# Nanobody edits against 6-carboxy-5,6,7,8-tetrahydropterin synthase

The target was 6-carboxy-5,6,7,8-tetrahydropterin synthase from Coriobacteriales, possibly a single domain of it, and the binder was a 125-residue nanobody. All structures and binding effects described here were predicted by computation, not measured.

Target sequence: MYGLQAEAHFDSAHFLTNYHGKCENLHGHRWRIVATITTENLADGLADNGTSRDMVLDFGAFKRLVAEIADELDHTFLVEEGSLAPSTIAALEAEGFSLTILPFRTTAENLARWIFERLVERSLPVSQVEVDETPNNRAFYSRSPEVAS

Starting nanobody: QVQLVESGGGLVQAGGSLRLSCAASGRTLIIRRMGWFRQAPGKEREFVAAIFIASGSTYYADSVKGRFTISRDNAKNTVYLQMNSLKPEDTAVYYCAAAKSSGSDFGEPESYDYWGQGTQVTVSS

A model of the two together, with the target as the first chain:
Amino acid sequence: MYGLQAEAHFDSAHFLTNYHGKCENLHGHRWRIVATITTENLADGLADNGTSRDMVLDFGAFKRLVAEIADELDHTFLVEEGSLAPSTIAALEAEGFSLTILPFRTTAENLARWIFERLVERSLPVSQVEVDETPNNRAFYSRSPEVAS
Amino acid sequence: QVQLVESGGGLVQAGGSLRLSCAASGRTLIIRRMGWFRQAPGKEREFVAAIFIASGSTYYADSVKGRFTISRDNAKNTVYLQMNSLKPEDTAVYYCAAAKSSGSDFGEPESYDYWGQGTQVTVSS
Repeated sequence: MYGLQAEAHFDSAHFLTNYHGKCENLHGHRWRIVATITTENLADGLADNGTSRDMVLDFGAFKRLVAEIADELDHTFLVEEGSLAPSTIAALEAEGFSLTILPFRTTAENLARWIFERLVERSLPVSQVEVDETPNNRAFYSRSPEVAS
Repeated sequence: QVQLVESGGGLVQAGGSLRLSCAASGRTLIIRRMGWFRQAPGKEREFVAAIFIASGSTYYADSVKGRFTISRDNAKNTVYLQMNSLKPEDTAVYYCAAAKSSGSDFGEPESYDYWGQGTQVTVSS
């Protein structure tokens, strides 16, 4: 097995609905994404005139895609759909704040899976995505390499 | 990198209706607001309607209030403009626009980052 990893960071605020603790309050993290690709064989470079030869795939292209995902979340307020009154959302927008509405509670586990699926949609053979909300609070989502696509 | 493609324009008689569509593709998660503008020959581009992505709040130019409705299908990243009770004065090229920023400057063309190519609407007497 050969593997590549790429990482990116994004700064986002969030809160956890019904947590019954401090994380129910609006707060922020410098989130870290680590995406992992694994393969049995290295590329032969035939499709790109030798650029990827003896690589898992083009590392620059992989890094750019991970960075794009991070950029889409960066400096936004991550909001579970339905967790705020519509008037609150409208007020935040009127003040010029950017919100990212997500169909799940914004846990590191859910973000890891959501980012995993977005990378799959971009045709990356990802095997794992790790999301860290802090250096000590890390979660991942992984899927067997035989079903990656 | 956001692309906007309008459709649904055409010729219609006064009092009729049309529904314009604007499909967004590419990096659509960065879009915070979408709008419709129109430009008649020899005139400047004017605001028609806007919708905020997170809240769904809508705003209209006075000249179209009660006749036009902006709406959005989140699943398809598509925004619509339902135009009813059309008048010859509504004849123009209609442009879809998208903004990376929120805020109350939704009526200003300069506040939008991405534009479609436009679709012609012609209302005959």

Residues are numbered sequentially along each chain, not by an antibody scheme. The target site included an acidic helical patch (Glu68, Asp71 and Glu72) with Trp114 nearby, a helical stretch from Ile89 to Ala94, and a loop running from Gly96 into the strand Leu99 to Ile101. In the starting model, the binder's CDR1 reached the acidic patch and Ser98, while CDR2 and CDR3 converged on Glu93. Each trial was built on, and compared with, the best design so far, called the baseline.

## Trial 1: Ile30His

Ile30His, in CDR1, was predicted to be a large regression from the baseline. The isoleucine had rested against target Glu72, whereas the histidine variant could not be placed reliably on the target. A flat, polar ring may be a poor substitute for an aliphatic chain there. The edit was dropped.

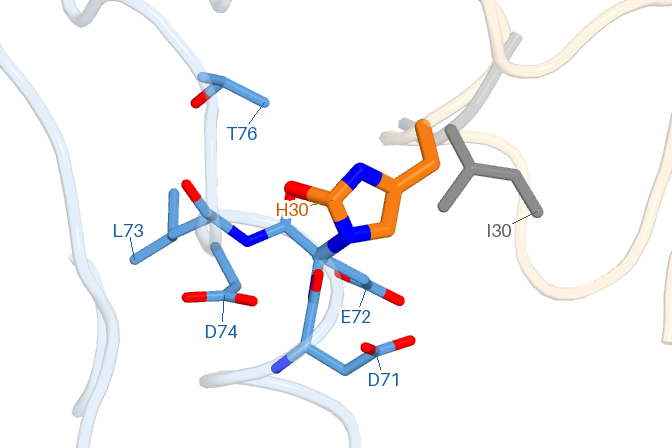
Ile30His near target Asp71, Glu72 and Thr76, with the old side chain in gray, the new one in orange and target residues in blue. Here and below, any dashes link polar atoms that lie close in one sampled model; the discussion ignores those that don't recur across predictions.

## Trial 2: Ile53His

With Ile53His in CDR2, predicted binding stayed about the same. Both side chains only grazed target Glu93, which suggests that this position contributed little directly. Elsewhere, binder Arg32 lost its hydrogen bond to target Ser98 at no evident cost. The baseline was unchanged.

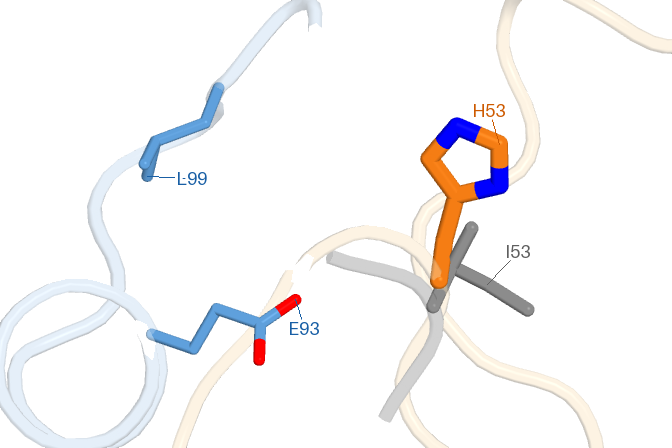
Ile53His with target Glu93 and Leu99.

## Trial 3: Arg27His

Adding Arg27His to CDR1 was expected to make binding weaker. The arginine had formed salt bridges with target Asp71 and Glu72 and a hydrogen bond to the backbone of Glu68. The variant's placement was uncertain. Histidine is shorter and mostly uncharged at neutral pH, so it probably could not serve this acidic patch as well. Arginine stayed.

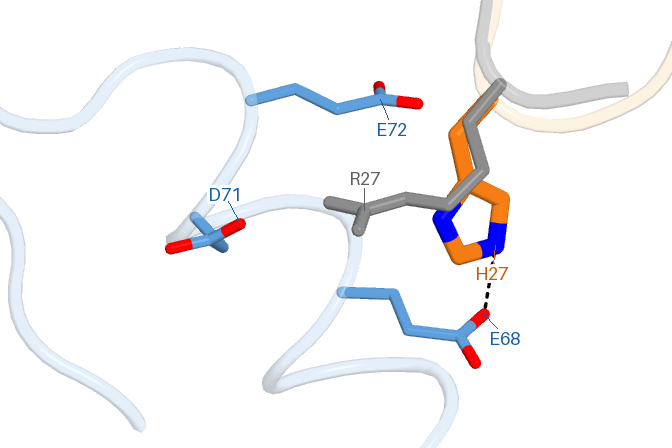
Arg27His with target Glu68, Asp71 and Glu72.

## Trial 4: Arg32Lys, Ile53His and Ala54Tyr

The binder was changed by Arg32Lys in CDR1 and by Ile53His and Ala54Tyr in CDR2, and predicted binding was enhanced. Like the arginine, Lys32 lay against target Ser98, but its hydrogen bond went to the backbone of Leu99 instead of to Ser98. His53 still only brushed target Glu93.

Ala54 had touched target Glu93 and Ile101. Tyr54 kept the main-chain hydrogen bond to Glu93, lay along Leu99, Thr100 and Ile101, and hydrogen-bonded to the Ile101 backbone. Fuller engagement of the strand plausibly explains the gain, although neither Lys32 nor Tyr54 was introduced alone. All three edits entered the baseline.

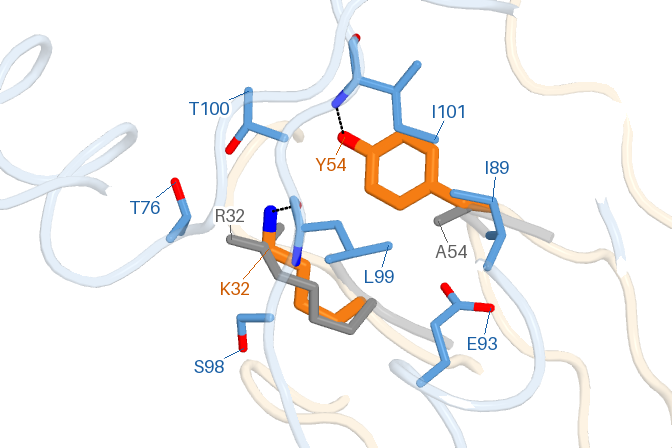
Ala54Tyr and Arg32Lys with target Glu93, Ser98, Leu99, Thr100 and Ile101.

## Trial 5: Lys32Ser

Lys32Ser marked a steep predicted regression. Lysine had reached past target Ser98 to the Leu99 backbone, and with serine no dependable complex emerged. Since arginine and lysine had both supported an interface, this position probably needed length, positive charge or both. Lysine was retained.

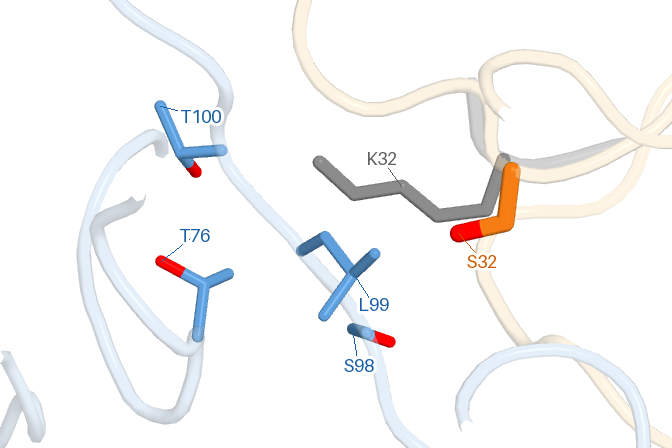
Lys32Ser with target Thr76, Ser98, Leu99 and Thr100.

## Trial 6: Ile30Arg, Lys32His and Ser104Asn

Ile30Arg and Lys32His in CDR1, together with Ser104Asn in CDR3, brought a large decline in predicted binding. The original residues had met target Glu72, Ser98 and Leu99, and, faintly, Ala94, but the variant had no trustworthy placement. Shortening binder position 32 may have hurt again, though the effects could not be separated. None of the edits was kept.

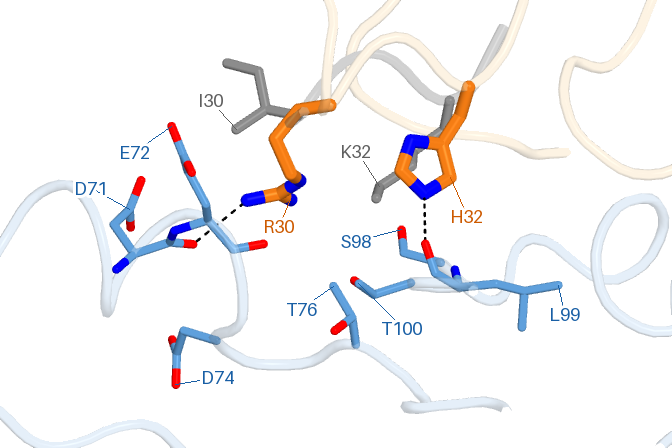
Lys32His and Ile30Arg with target Asp71, Glu72, Ser98 and Leu99.

## Trial 7: Arg27Leu, Leu29Phe and Tyr54Phe

Adding Arg27Leu, Leu29Phe and Tyr54Phe was expected to make binding far weaker. The set removed the charge facing the target's acidic patch, enlarged the side chain lying against Glu72 and Trp114, and deleted the hydroxyl near the Ile101 backbone. No reliable arrangement was found, and any of these edits could have contributed. The baseline stood.

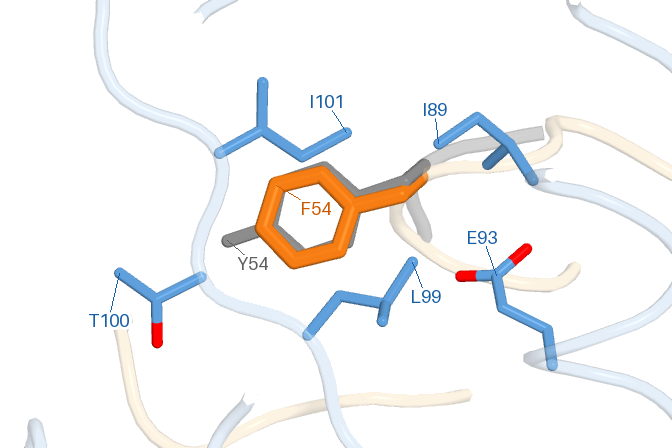
Tyr54Phe with target Glu93, Leu99, Thr100 and Ile101, the variant laid onto the earlier design's pose.

## Trial 8: Tyr54Ile

When the binder was changed by Tyr54Ile, predicted binding was severely impaired, and the complex became uncertain. Isoleucine is shorter than tyrosine, branches close to the backbone and has no polar tip. It probably could neither span target Leu99 to Ile101 nor replace the hydrogen bond there. The edit was rejected.

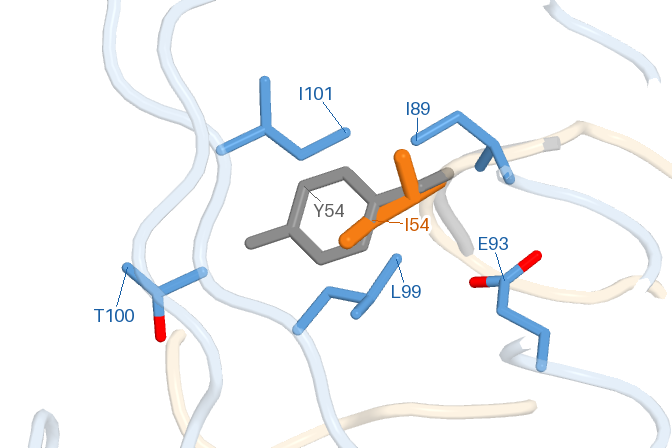
Tyr54Ile overlaid on the earlier design's pose, with target Ile89, Glu93, Leu99 and Ile101.

## Trial 9: Tyr54Leu

Tyr54Leu was a major regression in the prediction, with no credible placement on the target. Leucine branches farther out than isoleucine, so branching near the backbone was unlikely to be the whole problem. Hydrophobic bulk alone apparently did not reproduce tyrosine's fit along the target strand. Tyrosine stayed.

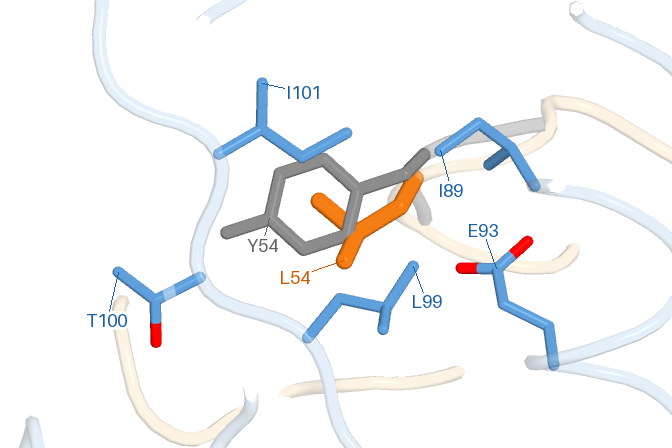
Tyr54Leu overlaid on the earlier design's pose, with target Leu99, Thr100 and Ile101.

## Trial 10: Lys32Gln, Tyr54His and Ser55Val

With Lys32Gln, Tyr54His and Ser55Val, predicted binding declined sharply. Ser55, in CDR2, had sat against target Ile89 and Ala90 and hydrogen-bonded to Glu93 through both backbone and side chain. Valine lacks that hydroxyl, while the other edits altered the residues bonded to the target strand. The model gave no firm complex and no way to apportion the loss. The set was discarded.

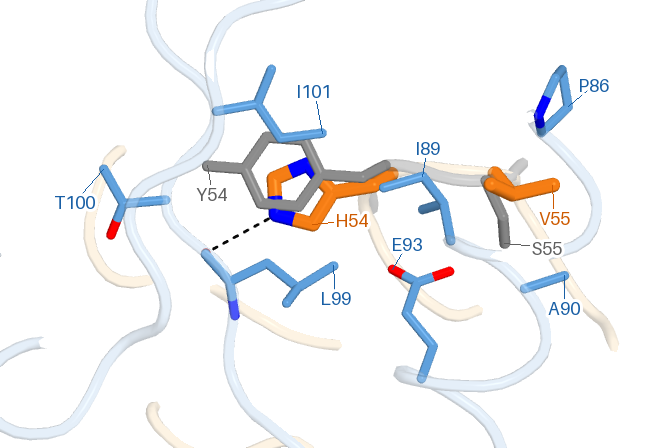
Tyr54His and Ser55Val with target Ile89, Ala90, Glu93 and Ile101.

## Trial 11: Tyr54Phe

Tyr54Phe on its own was expected to make binding much weaker. Only the hydroxyl was removed, yet the binder could no longer be positioned with confidence. This pointed to the hydrogen bond with the target's Ile101 backbone, and the edit may have been enough to account for trial 7.

The starting Ala54 had supported an interface without a hydroxyl, so the inference is narrow: in this baseline, a large side chain seemed to need a polar tip able to reach the strand. Tyrosine was retained.

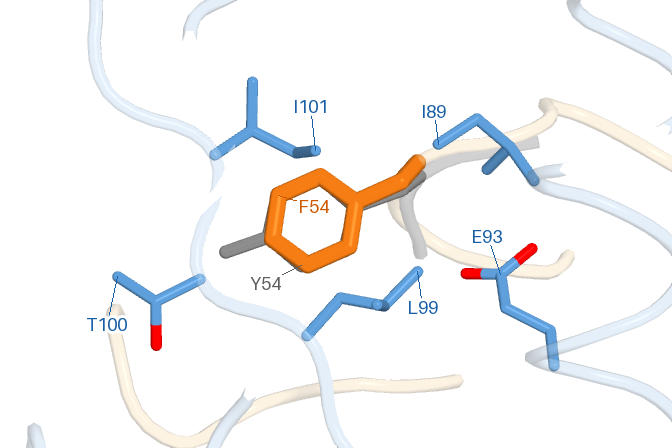
Tyr54Phe with target Ile89, Glu93, Leu99, Thr100 and Ile101.

## Trial 12: Ser104Leu

Changing CDR3 by Ser104Leu enhanced predicted binding. Serine had scarcely reached target Ala94, whereas leucine settled against it, probably covering the alanine's methyl group with a suitably nonpolar surface. Nearby, binder Ser102 gained a hydrogen bond to the target's Glu93 backbone and lost contact with Gly96, so a small loop adjustment may also have helped. Leu104 joined the baseline.

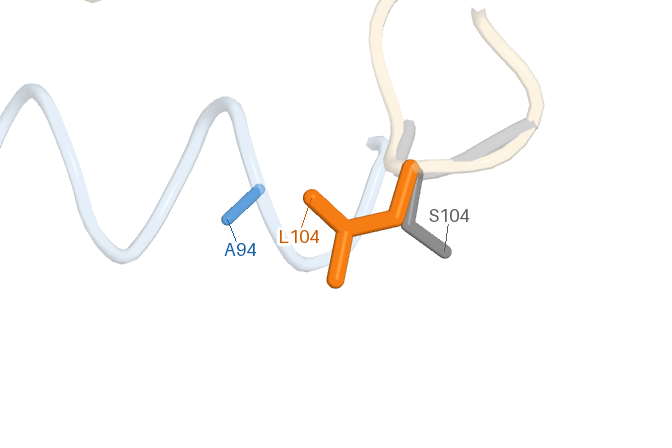
Ser104Leu with target Ala94.

## Trial 13: Gly56Asp

Gly56Asp, in CDR2, left predicted binding essentially level with the baseline. Neither residue made a persistent contact with the target, so the added charge apparently had nothing to engage. The edit was not carried forward.

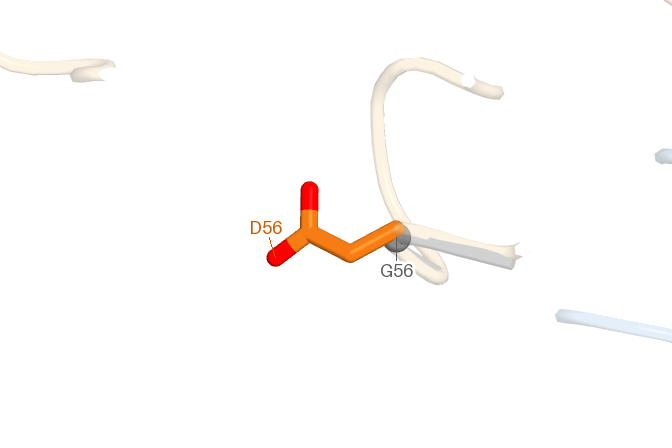
Gly56Asp, with no target residue close enough to be drawn.

## Trial 14: Leu29Arg, Tyr54Arg and Gly103Glu

Leu29Arg, Tyr54Arg and Gly103Glu, one edit in each CDR, produced a large predicted decline and an unresolved complex. Leu29 had rested on target Thr100 and Trp114, Tyr54 had lined the strand, and Gly103 had shared a backbone hydrogen bond with Glu93. The arginines may have suited those surfaces poorly, and the new glutamate may have crowded or repelled target Glu93, but no cause was isolated. The baseline was kept.

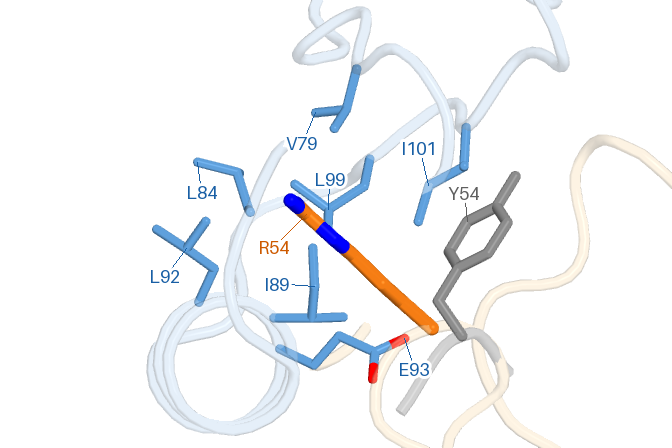
Tyr54Arg laid onto the earlier design's pose, with target Ile89, Leu92, Glu93, Leu99 and Ile101.

## Trial 15: Ser102Phe

Adding Ser102Phe to CDR3 was expected to weaken binding greatly. Serine had touched target Glu93 and hydrogen-bonded to the backbones of Glu93 and Phe97. Phenylalanine spread across Glu93, Gly96, Ser98 and Leu99 but made neither bond, and binder Phe52 lost contact with target Ala94. Broader contact apparently could not compensate for leaving those backbone groups unpaired. Serine stayed.

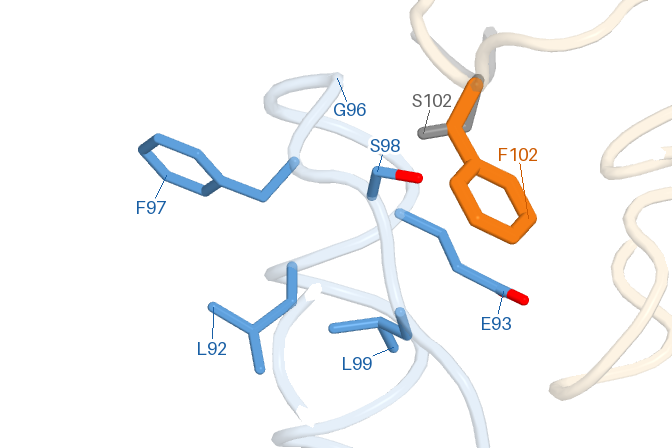
Ser102Phe with target Glu93, Gly96, Phe97, Ser98 and Leu99.

## Trial 16: Ile30Leu

The binder was changed by Ile30Leu, and an enhancement of binding was predicted. Both side chains lay against target Glu72, so the contacts did not explain the gain. Leucine's different branching may simply have fitted better. Leu30 entered the baseline.

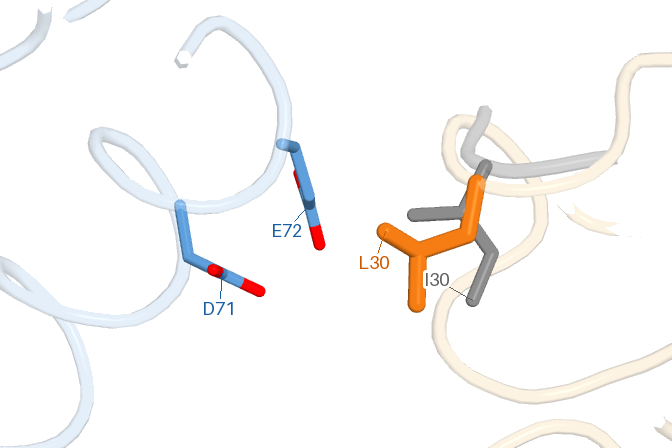
Ile30Leu with target Asp71 and Glu72.

## Trial 17: Leu30Arg

Leu30Arg was a predicted regression from the baseline. Arginine kept the contact with target Glu72 and added a hydrogen bond to the Asp74 backbone, while binder Lys100 gained a main-chain hydrogen bond to target Ser98. No salt bridge appeared at position 30, so the new bonds may not have repaid the cost of confining a flexible, charged side chain. Leucine was retained.

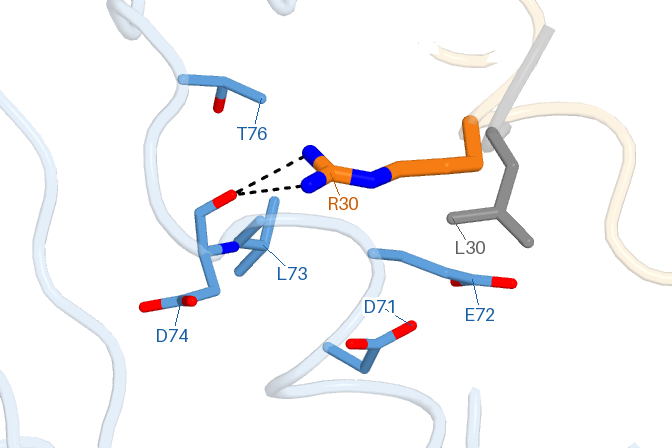
Leu30Arg with target Asp71, Glu72, Leu73, Asp74 and Thr76.

## The final design

The best design was that of trial 16, carrying Ile30Leu, Arg32Lys, Ile53His, Ala54Tyr and Ser104Leu. It was predicted to bind far better than the starting nanobody, although its modelled interface was only moderately confident.

Final nanobody: QVQLVESGGGLVQAGGSLRLSCAASGRTLLIKRMGWFRQAPGKEREFVAAIFHYSGSTYYADSVKGRFTISRDNAKNTVYLQMNSLKPEDTAVYYCAAAKSSGLDFGEPESYDYWGQGTQVTVSS

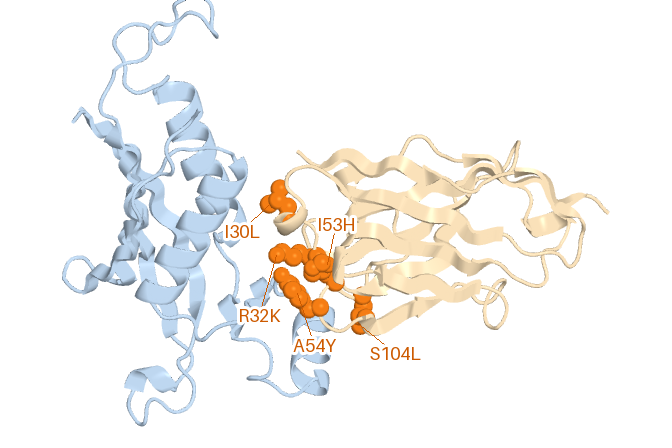
The whole final complex, with the target in pale blue, the binder in pale orange and side chains that differ from the start as orange spheres.

## What this target wants from a binder

In CDR1, the predictions favored arginine at position 27, facing the target's Glu68, Asp71 and Glu72, and a long, basic residue at 32, near Ser98 and Leu99. Position 30 did best with an aliphatic side chain, especially leucine, despite its acidic neighbour. Leu29 covered target Glu72, Thr100 and Trp114, but was never varied alone.

In CDR2 and CDR3, they favored tyrosine at 54, with its hydroxyl reaching the target's Ile101 backbone, a small hydrogen-bonding serine at 102, and leucine at 104 against target Ala94. Binder Phe52, Ser55 and Gly103 completed the contacts around target Glu93, though their individual importance was untested. Positions 53 and 56 each tolerated the substitution tried.

The predictions argued against histidine at 27 or 30, arginine at 30, a short residue at 32, and trading the hydroxyl-bearing side chains at 54 or 102 for purely hydrophobic ones. They favored adding nonpolar contact where it left the hydrogen bonds to the target's backbone intact.